# Design review: an antibody Fv against a Methylobacterium DUF4258 protein

The starting design is an antibody Fv that sits across strands and loops of a DUF4258 domain-containing protein from an unclassified Methylobacterium. Nothing here is measured: structures and outcomes alike are computed predictions.

Target: MRITDGTHALDNLADRALERVWIERTVTEPEVAEPDPKHPERIRAYRSVPERDGRILRVVSVPTEGGVHIITAFLDRSRRRPREVAV

Starting design: VH: EVQLVESGGGLVKPGGSLRLSCAASGFTGGVYYMHWVRQAPGKGLEWVSSIMNYLNLKYYADSVKGRFTISRDNSGNSLFLQMNSLRVEDTAVYYCARHDVNKDDSESSPHFINWGQGTLVTVSS VL: QSVLTQTPSASGTPGQRVTISCSGSRSIIEESHIYWFQQFPGAAPQLLIYRDTQRPSGVPARFSGSKSDTSASLAISGLRSEDEAHYYCAALVGSGYGLVFGGGTKVTVL

In silico complex, binder last:
Amino acid sequence: MRITDGTHALDNLADRALERVWIERTVTEPEVAEPDPKHPERIRAYRSVPERDGRILRVVSVPTEGGVHIITAFLDRSRRRPREVAV
Amino acid sequence: EVQLVESGGGLVKPGGSLRLSCAASGFTGGVYYMHWVRQAPGKGLEWVSSIMNYLNLKYYADSVKGRFTISRDNSGNSLFLQMNSLRVEDTAVYYCARHDVNKDDSESSPHFINWGQGTLVTVSS
Amino acid sequence: QSVLTQTPSASGTPGQRVTISCSGSRSIIEESHIYWFQQFPGAAPQLLIYRDTQRPSGVPARFSGSKSDTSASLAISGLRSEDEAHYYCAALVGSGYGLVFGGGTKVTVL
Repeated sequence: MRITDGTHALDNLADRALERVWIERTVTEPEVAEPDPKHPERIRAYRSVPERDGRILRVVSVPTEGGVHIITAFLDRSRRRPREVAV
Repeated sequence: EVQLVESGGGLVKPGGSLRLSCAASGFTGGVYYMHWVRQAPGKGLEWVSSIMNYLNLKYYADSVKGRFTISRDNSGNSLFLQMNSLRVEDTAVYYCARHDVNKDDSESSPHFINWGQGTLVTVSS
Repeated sequence: QSVLTQTPSASGTPGQRVTISCSGSRSIIEESHIYWFQQFPGAAPQLLIYRDTQRPSGVPARFSGSKSDTSASLAISGLRSEDEAHYYCAALVGSGYGLVFGGGTKVTVL
């Protein structure tokens, strides 16, 4: 899967307490994913980060042919992940 | 050029099962949803289930959760709805619809929805 | 199940303007896009409006869509007898629902 960045979402990850491998893992193997209703081409993907005590990483991306384009990523301090991957 | 053809409808007794198919042709790749939407005789449109081609994300109406299963084949040209534990209130014409959300060429980006002509499911004793 | 609520009927004479409303929570109307479908008796629905206000190629300009924070509207100007049909609003909603429909509005041309 090819991962690209059109808005510098992958810049300065260390300053943001993020690692690229966490973002890649979240978009390829999300624990929960849901469409953005305002931008239905965008997917909100969620995955716990064991390296950060199970905090939830949220990554917003646009699926492309053969990959994804990253829009934003951040750790959600208080967010519970939605429980909807396959109902 | 695009075409959606539903099949597999018919008469079935309450508690029975039925599998619907939708054959899609003329569509290009990209990101899209496929929807099943039903319409009981003399009633409005009711969303049943959706599947997104990205990661096969699946969604169901509360009225069908646990009884219906949406799926796609690996080619993406066939959509299915497995209907189990059927009830009289499931009687409807079932439509498949293709909802393209892939390309954004402006604020007016086409999020087109194309419909099949439907297949009738009758659940009756 | 009235996530989106439509007026059940509307009528007009040829040449008049008819407006159909579709109301719901702000999280649905304001935070998503509204689609409108036209359905003639015995036929499948057809897309009339997407992204709140946009017409696909081939849809006459006398059909127009608009939206506020809790309401969307479809207006038919210059009403014609061929506009007699059912009209449905719909929205794509996240968090396990997909595409949801209003109850429909029957437009009668007098």

Numbering is sequential along each chain. Antibody residues are marked heavy or light, and all others belong to the target.

CDR-H2 lays heavy Met52, Tyr54, Leu55, Leu57 and Tyr59 over a largely hydrophobic surface that includes Pro30, Ala33, Pro35, Ile43 and Pro63. CDR-H3 meets Pro40 and Glu41, while CDR-L1 meets Pro37 and Lys38. This design is the first reference, the running best against which a mutation is judged.

## Heavy V31I

Heavy Val31 in CDR-H1 rests against Pro63. It would seem that V31I leaves predicted affinity where it was. Isoleucine keeps that contact, and its extra carbon finds no new partner. Valine stays.

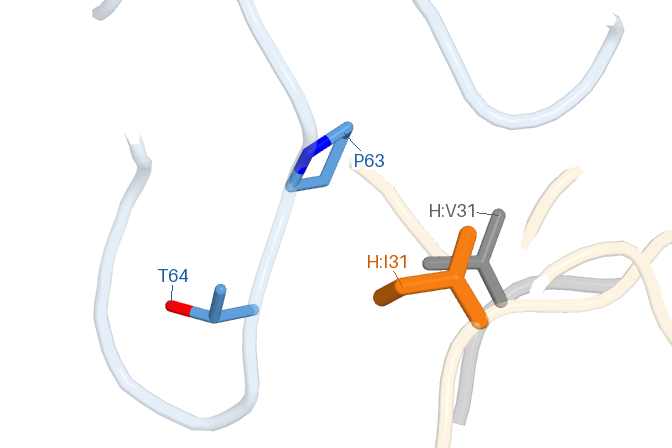
Heavy V31I beside target Pro63 and Thr64, with the old side chain gray, the new one orange and target residues blue. Dashes in these pictures mark polar contacts in a single prediction; the text goes by what most predictions agree on, which may be fewer bonds.

## Light G96I

Light Gly96 in CDR-L3 has no consistent target contact. I'd call G96I neutral for predicted binding, and it is set aside. Isoleucine finds no partner either. Light Tyr97 gains a hydrogen bond to Glu34 while light Ser32 leaves Pro37, changes that may offset each other.

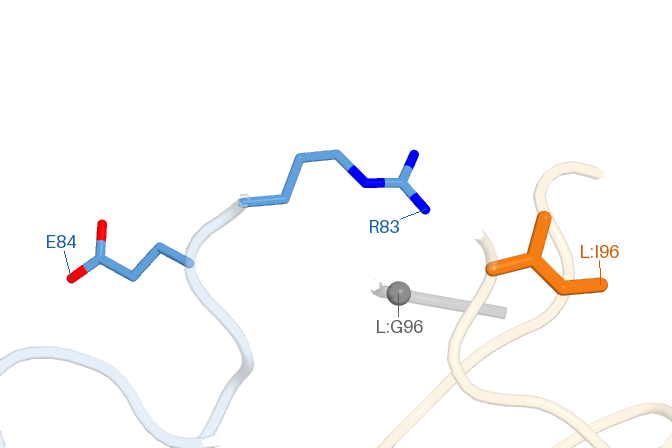
Light G96I with target Arg83 and Glu84.

## Light H33S

Light His33 in CDR-L1 lies against Lys38 and hydrogen-bonds to its backbone. H33S is predicted to be favorable for binding and enters the reference. Serine keeps the bond to Lys38 and adds a backbone-to-backbone bond with Pro37. The smaller side chain probably lets the two loops draw closer.

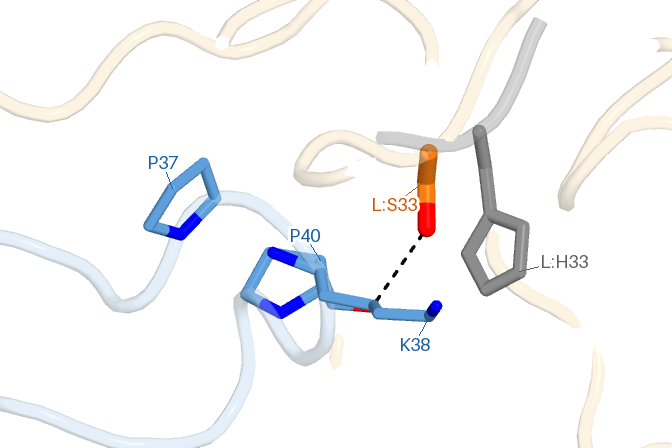
Light H33S with target Pro37, Lys38 and Pro40.

## Light S33W

S33W replaces light Ser33, which bonds to the backbones of Pro37 and Lys38. The predicted verdict is an impaired binder, so serine stays. No reliable pose emerges, leaving the new contacts unknown. An indole may simply be too large for this close approach.

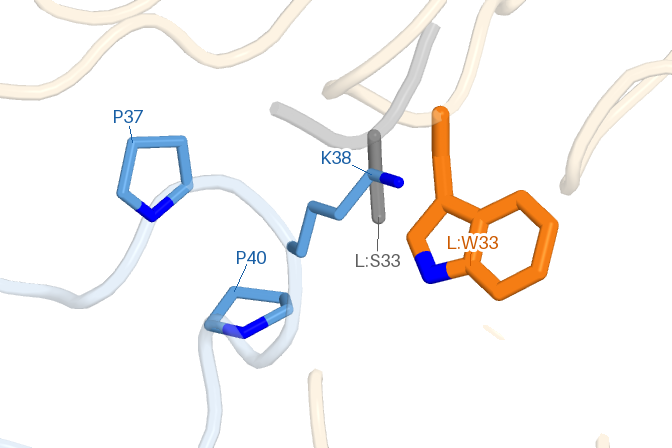
Light S33W with target Pro37, Lys38 and Pro40.

## Heavy V101H

Heavy Val101 in CDR-H3 touches Pro40 and Glu41. The V101H variant is expected to bind about as strongly as the reference and is not kept. Histidine makes no lasting contact, heavy Leu55 gains Met1, and heavy Tyr59 loses Pro35. The valine's packing seems dispensable.

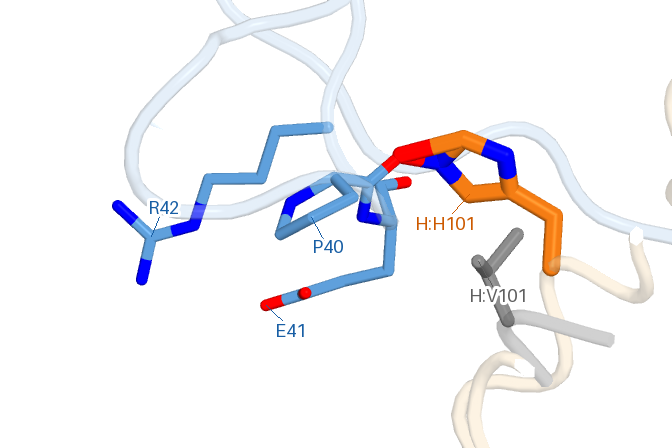
Heavy V101H with target Pro40, Glu41 and Arg42.

## Light Y97E

Light Tyr97 in CDR-L3 hydrogen-bonds to Arg83. Y97E appears inconsequential for predicted binding, and tyrosine remains. Despite its complementary charge, glutamate forms no stable salt bridge with the arginine, while heavy Tyr59 picks up Val85. The target's C-terminal stretch may be a poor anchor.

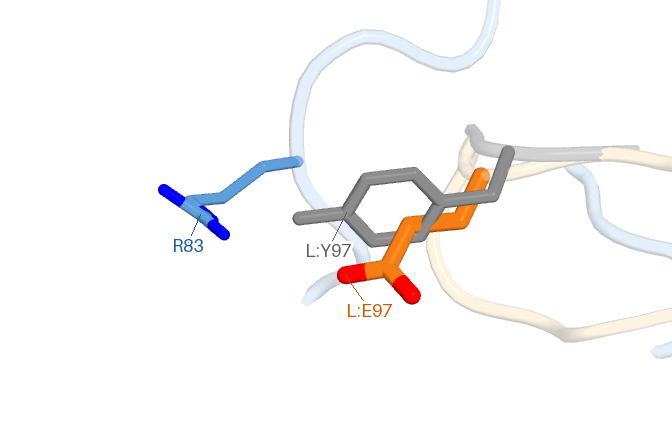
Light Y97E with target Arg83.

## Heavy K58R

Heavy Lys58 in CDR-H2 touches Ala86. It would seem that K58R leaves computed affinity unchanged, so lysine stays. Arginine preserves the charge but drops the contact, again suggesting that the target's tail contributes little.

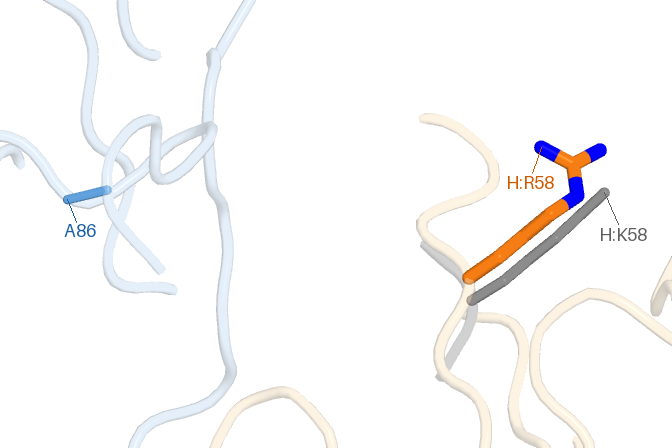
Heavy K58R with target Ala86.

## Heavy L55F

Heavy Leu55 in CDR-H2 sits on Pro30. I'd call L55F a loser for predicted binding, and it is dropped. Phenylalanine reaches Ala33 and Ile43 as well as Pro30, but the pose moves. Although light Tyr97 gains Val85, heavy Tyr54 loses both Ile43 and its hydrogen bond to the Val27 backbone. The ring likely displaces a well-seated neighbor.

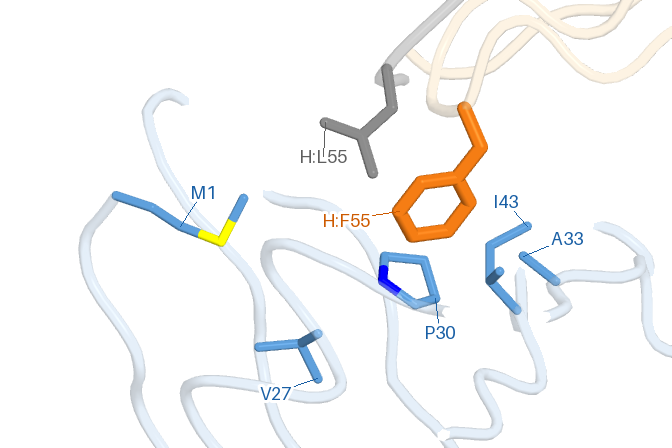
Heavy L55F with target Val27, Pro30, Ala33 and Ile43.

## Light L99W

Light Leu99 in CDR-L3 has no regular contact with the target. L99W is predicted to be highly favorable for binding and joins the reference. Tryptophan has none either, yet heavy Val31 gains Thr64, light Leu92 gains Pro37 and light Tyr97 gains Pro35. The effect looks indirect: the larger side chain may brace the binding loops from within the Fv.

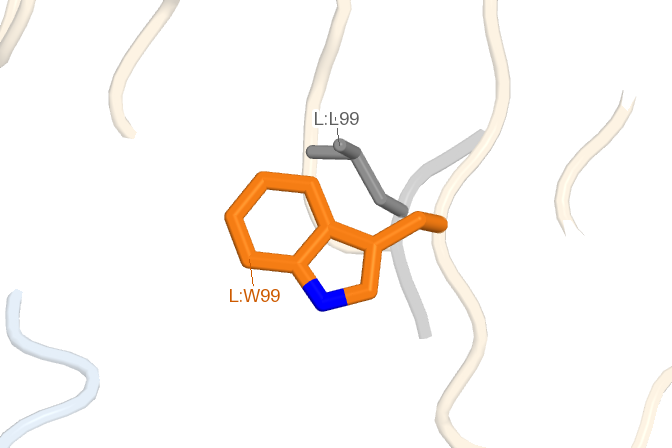
Light L99W, with no target residue near enough to show.

## Heavy Y33F

Heavy Tyr33 in CDR-H1 contacts Pro35 and Pro40 and hydrogen-bonds to the Pro40 backbone. For Y33F, the computed verdict is an equivalent binder, and tyrosine is retained. Phenylalanine holds only Pro35, so the hydroxyl's bond apparently adds little, perhaps just repaying the cost of shedding water.

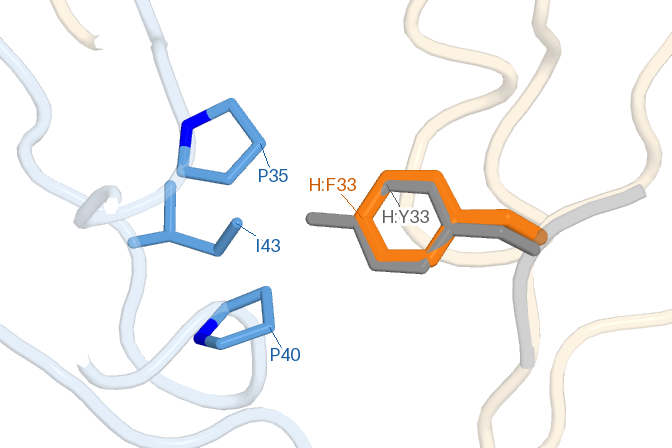
Heavy Y33F with target Pro35, Pro40 and Ile43.

## Heavy Y59E

Heavy Tyr59 in CDR-H2 bonds to the Ala33 backbone and leans on Pro35. With Y59E, the Fv is modelled to bind about as strongly as the reference, which stands. Glutamate keeps neither contact, suggesting that the ring is not essential.

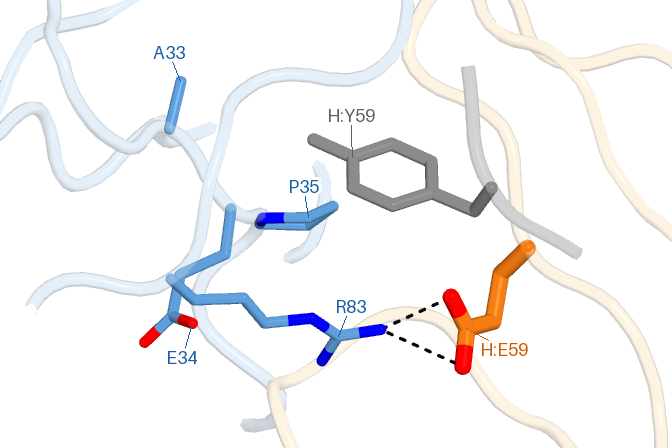
Heavy Y59E with target Ala33, Glu34, Pro35 and Arg83.

## Heavy V31I with light H33S/L99W

Heavy Val31 now touches both Pro63 and Thr64. In this setting too, V31I appears inconsequential for predicted binding and is left out. Isoleucine meets the same two residues, so either branched side chain seems adequate.

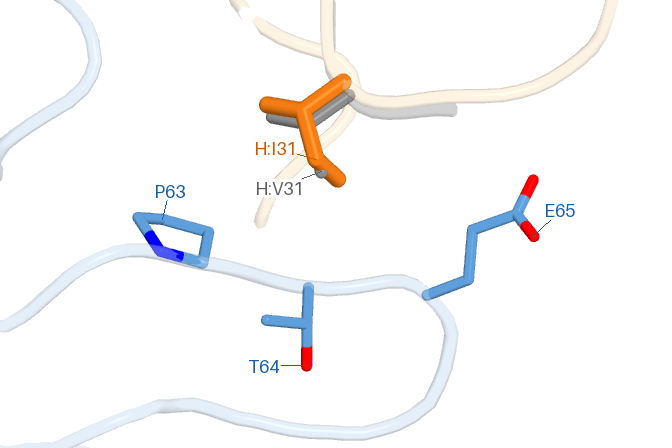
Heavy V31I with target Pro63, Thr64 and Glu65.

## Heavy N102S

Heavy Asn102 in CDR-H3 hydrogen-bonds to the Pro63 backbone. It would seem that N102S leaves predicted affinity higher, and it is carried forward. Serine gives up direct contact, while heavy His111 gains a hydrogen bond to Glu41. Releasing the asparagine's hold may let the loop settle more favorably.

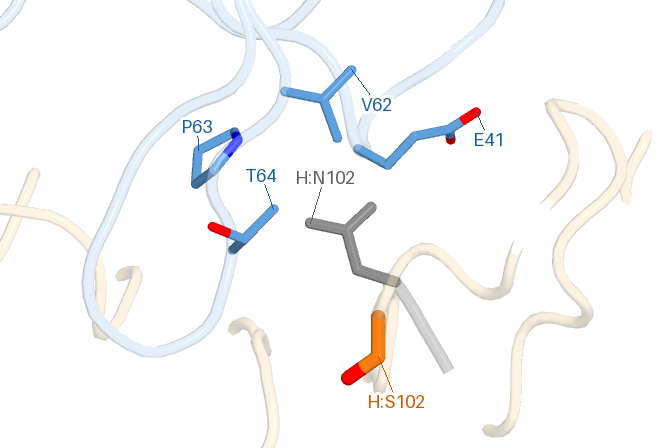
Heavy N102S with target Glu41, Val62, Pro63 and Thr64.

## Heavy D100P

Heavy Asp100 in CDR-H3 has no stable partner on the target. I'd call D100P neutral for modelled binding, and aspartate stays. Proline has no partner either, but heavy Lys103 leaves Val62 and light Arg51 loses its salt bridge to Glu41. The contacts do not explain why these losses are tolerated.

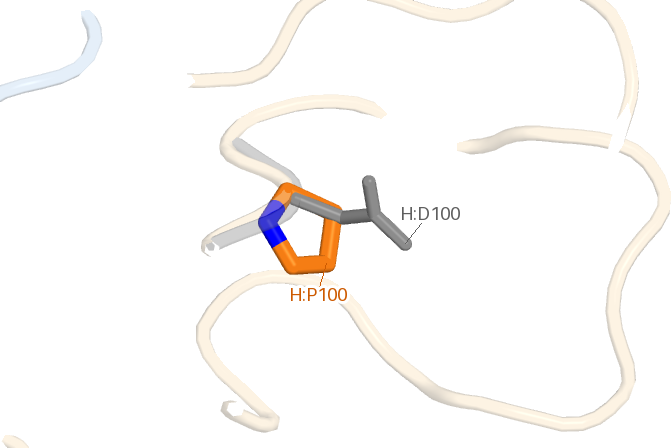
Heavy D100P, with no target residue near enough to show.

## Heavy E107D

Heavy Glu107 in CDR-H3 forms a salt bridge with Arg42. E107D is predicted to be neutral for binding and is not adopted. The shorter aspartate loses the bridge. New packing, of heavy Tyr54 on Val68 and heavy Tyr59 on Ala33 and Glu34, may compensate.

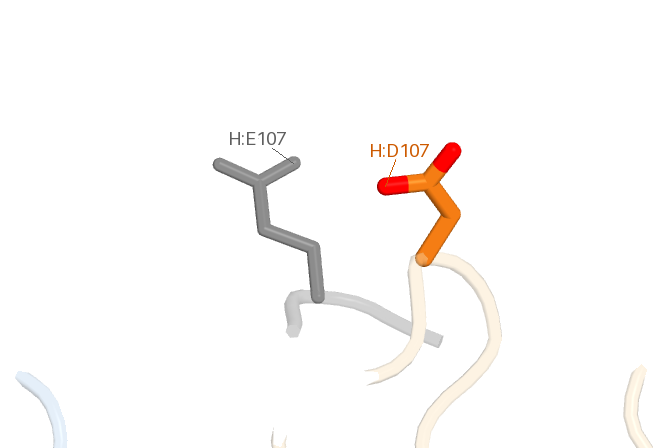
Heavy E107D, with the old binder overlaid on the new pose and no target residue near enough to show.

## Heavy L55R

L55R puts a charge where heavy Leu55 meets Pro30. The predicted verdict is an impaired binder, so leucine remains. Arginine turns to Thr28, touching it and bonding to its backbone. Heavy Tyr54 gains Val68 and heavy Tyr59 gains Glu34, but the bonds from heavy Tyr54 to Val27 and heavy His111 to Glu41 disappear. Both larger replacements for this leucine cost the Val27 bond, which points to crowding.

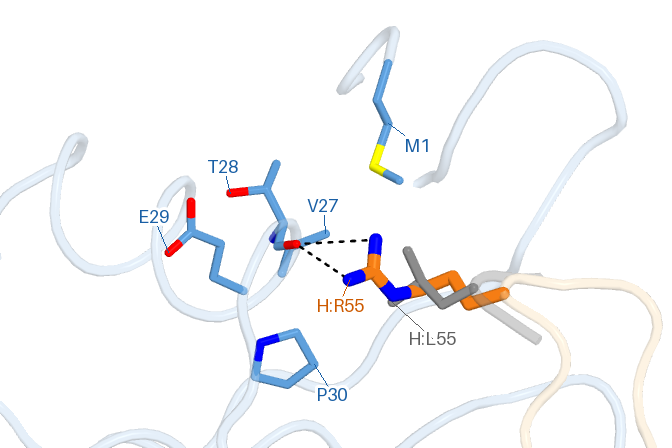
Heavy L55R with target Val27, Thr28, Glu29 and Pro30.

## Heavy Y59K

Heavy Tyr59 still holds Pro35 and the Ala33 backbone. The Y59K variant is expected to bind far more weakly than the reference and is discarded. Lysine loses both contacts, and light Ser32 comes off Pro37. Glutamate shed the same local contacts without penalty in an earlier reference, so losing the ring is an insufficient explanation. Positive charge may be the problem, though the contacts do not show why.

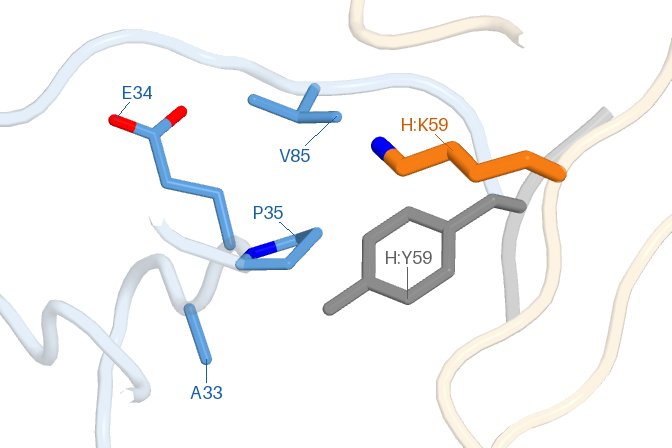
Heavy Y59K with target Ala33, Glu34, Pro35 and Val85.

## Light L92Y

Light Leu92 in CDR-L3 lies against Pro35 and Pro37. L92Y appears detrimental to predicted binding and is not kept. Tyrosine retains both prolines, adds Pro40 and hydrogen-bonds to Glu34, but the Fv repositions. Despite new heavy-chain packing on Glu34 and Glu41, heavy Tyr33 loses its hold on Pro40 and heavy Leu57 leaves Ile43. The bulkier ring probably gains its contacts at the expense of the overall fit.

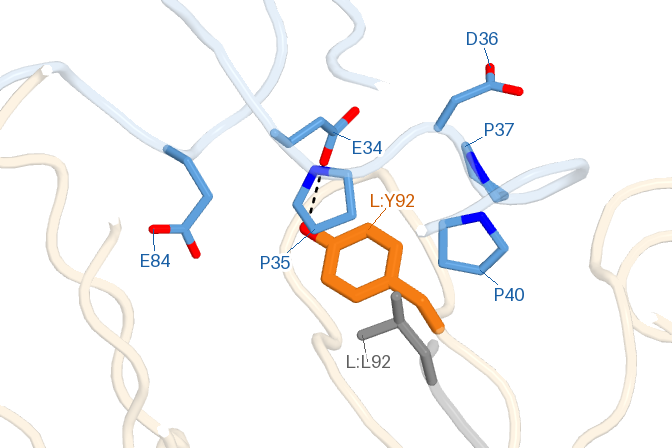
Light L92Y with target Glu34, Pro35, Pro37 and Pro40.

## Light H33S/L99W with heavy N102S

The best design combines these three mutations. It is predicted to bind far better than the start, with moderate confidence in the modelled interface.

Final design: VH: EVQLVESGGGLVKPGGSLRLSCAASGFTGGVYYMHWVRQAPGKGLEWVSSIMNYLNLKYYADSVKGRFTISRDNSGNSLFLQMNSLRVEDTAVYYCARHDVSKDDSESSPHFINWGQGTLVTVSS VL: QSVLTQTPSASGTPGQRVTISCSGSRSIIEESSIYWFQQFPGAAPQLLIYRDTQRPSGVPARFSGSKSDTSASLAISGLRSEDEAHYYCAALVGSGYGWVFGGGTKVTVL

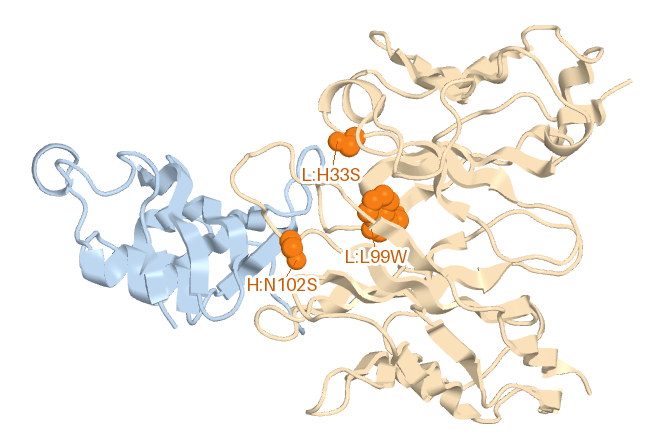
The final complex, with the target pale blue, the binder pale orange and side chains that differ from the start as orange spheres.

The predictions favor a binder that covers the target's prolines and Ile43 while hydrogen-bonding to exposed backbone. Heavy Met52, Tyr54, Leu55 and Leu57 supply the hydrophobic patch, with heavy Tyr54 bonded to Val27. Light position 33 does best with a small serine beside Pro37 and Lys38, and light position 92 with leucine on Pro35 and Pro37. Behind these contacts, the predictions prefer a bulky tryptophan at light 99 and a small serine at heavy 102.

Heavy positions 31 and 33 accept conservative changes, and the salt bridges and tail contacts seem individually expendable. The predictions argue against lysine at heavy 59, tryptophan at light 33, and larger side chains at heavy 55 or light 92, where new contacts come at the cost of established ones.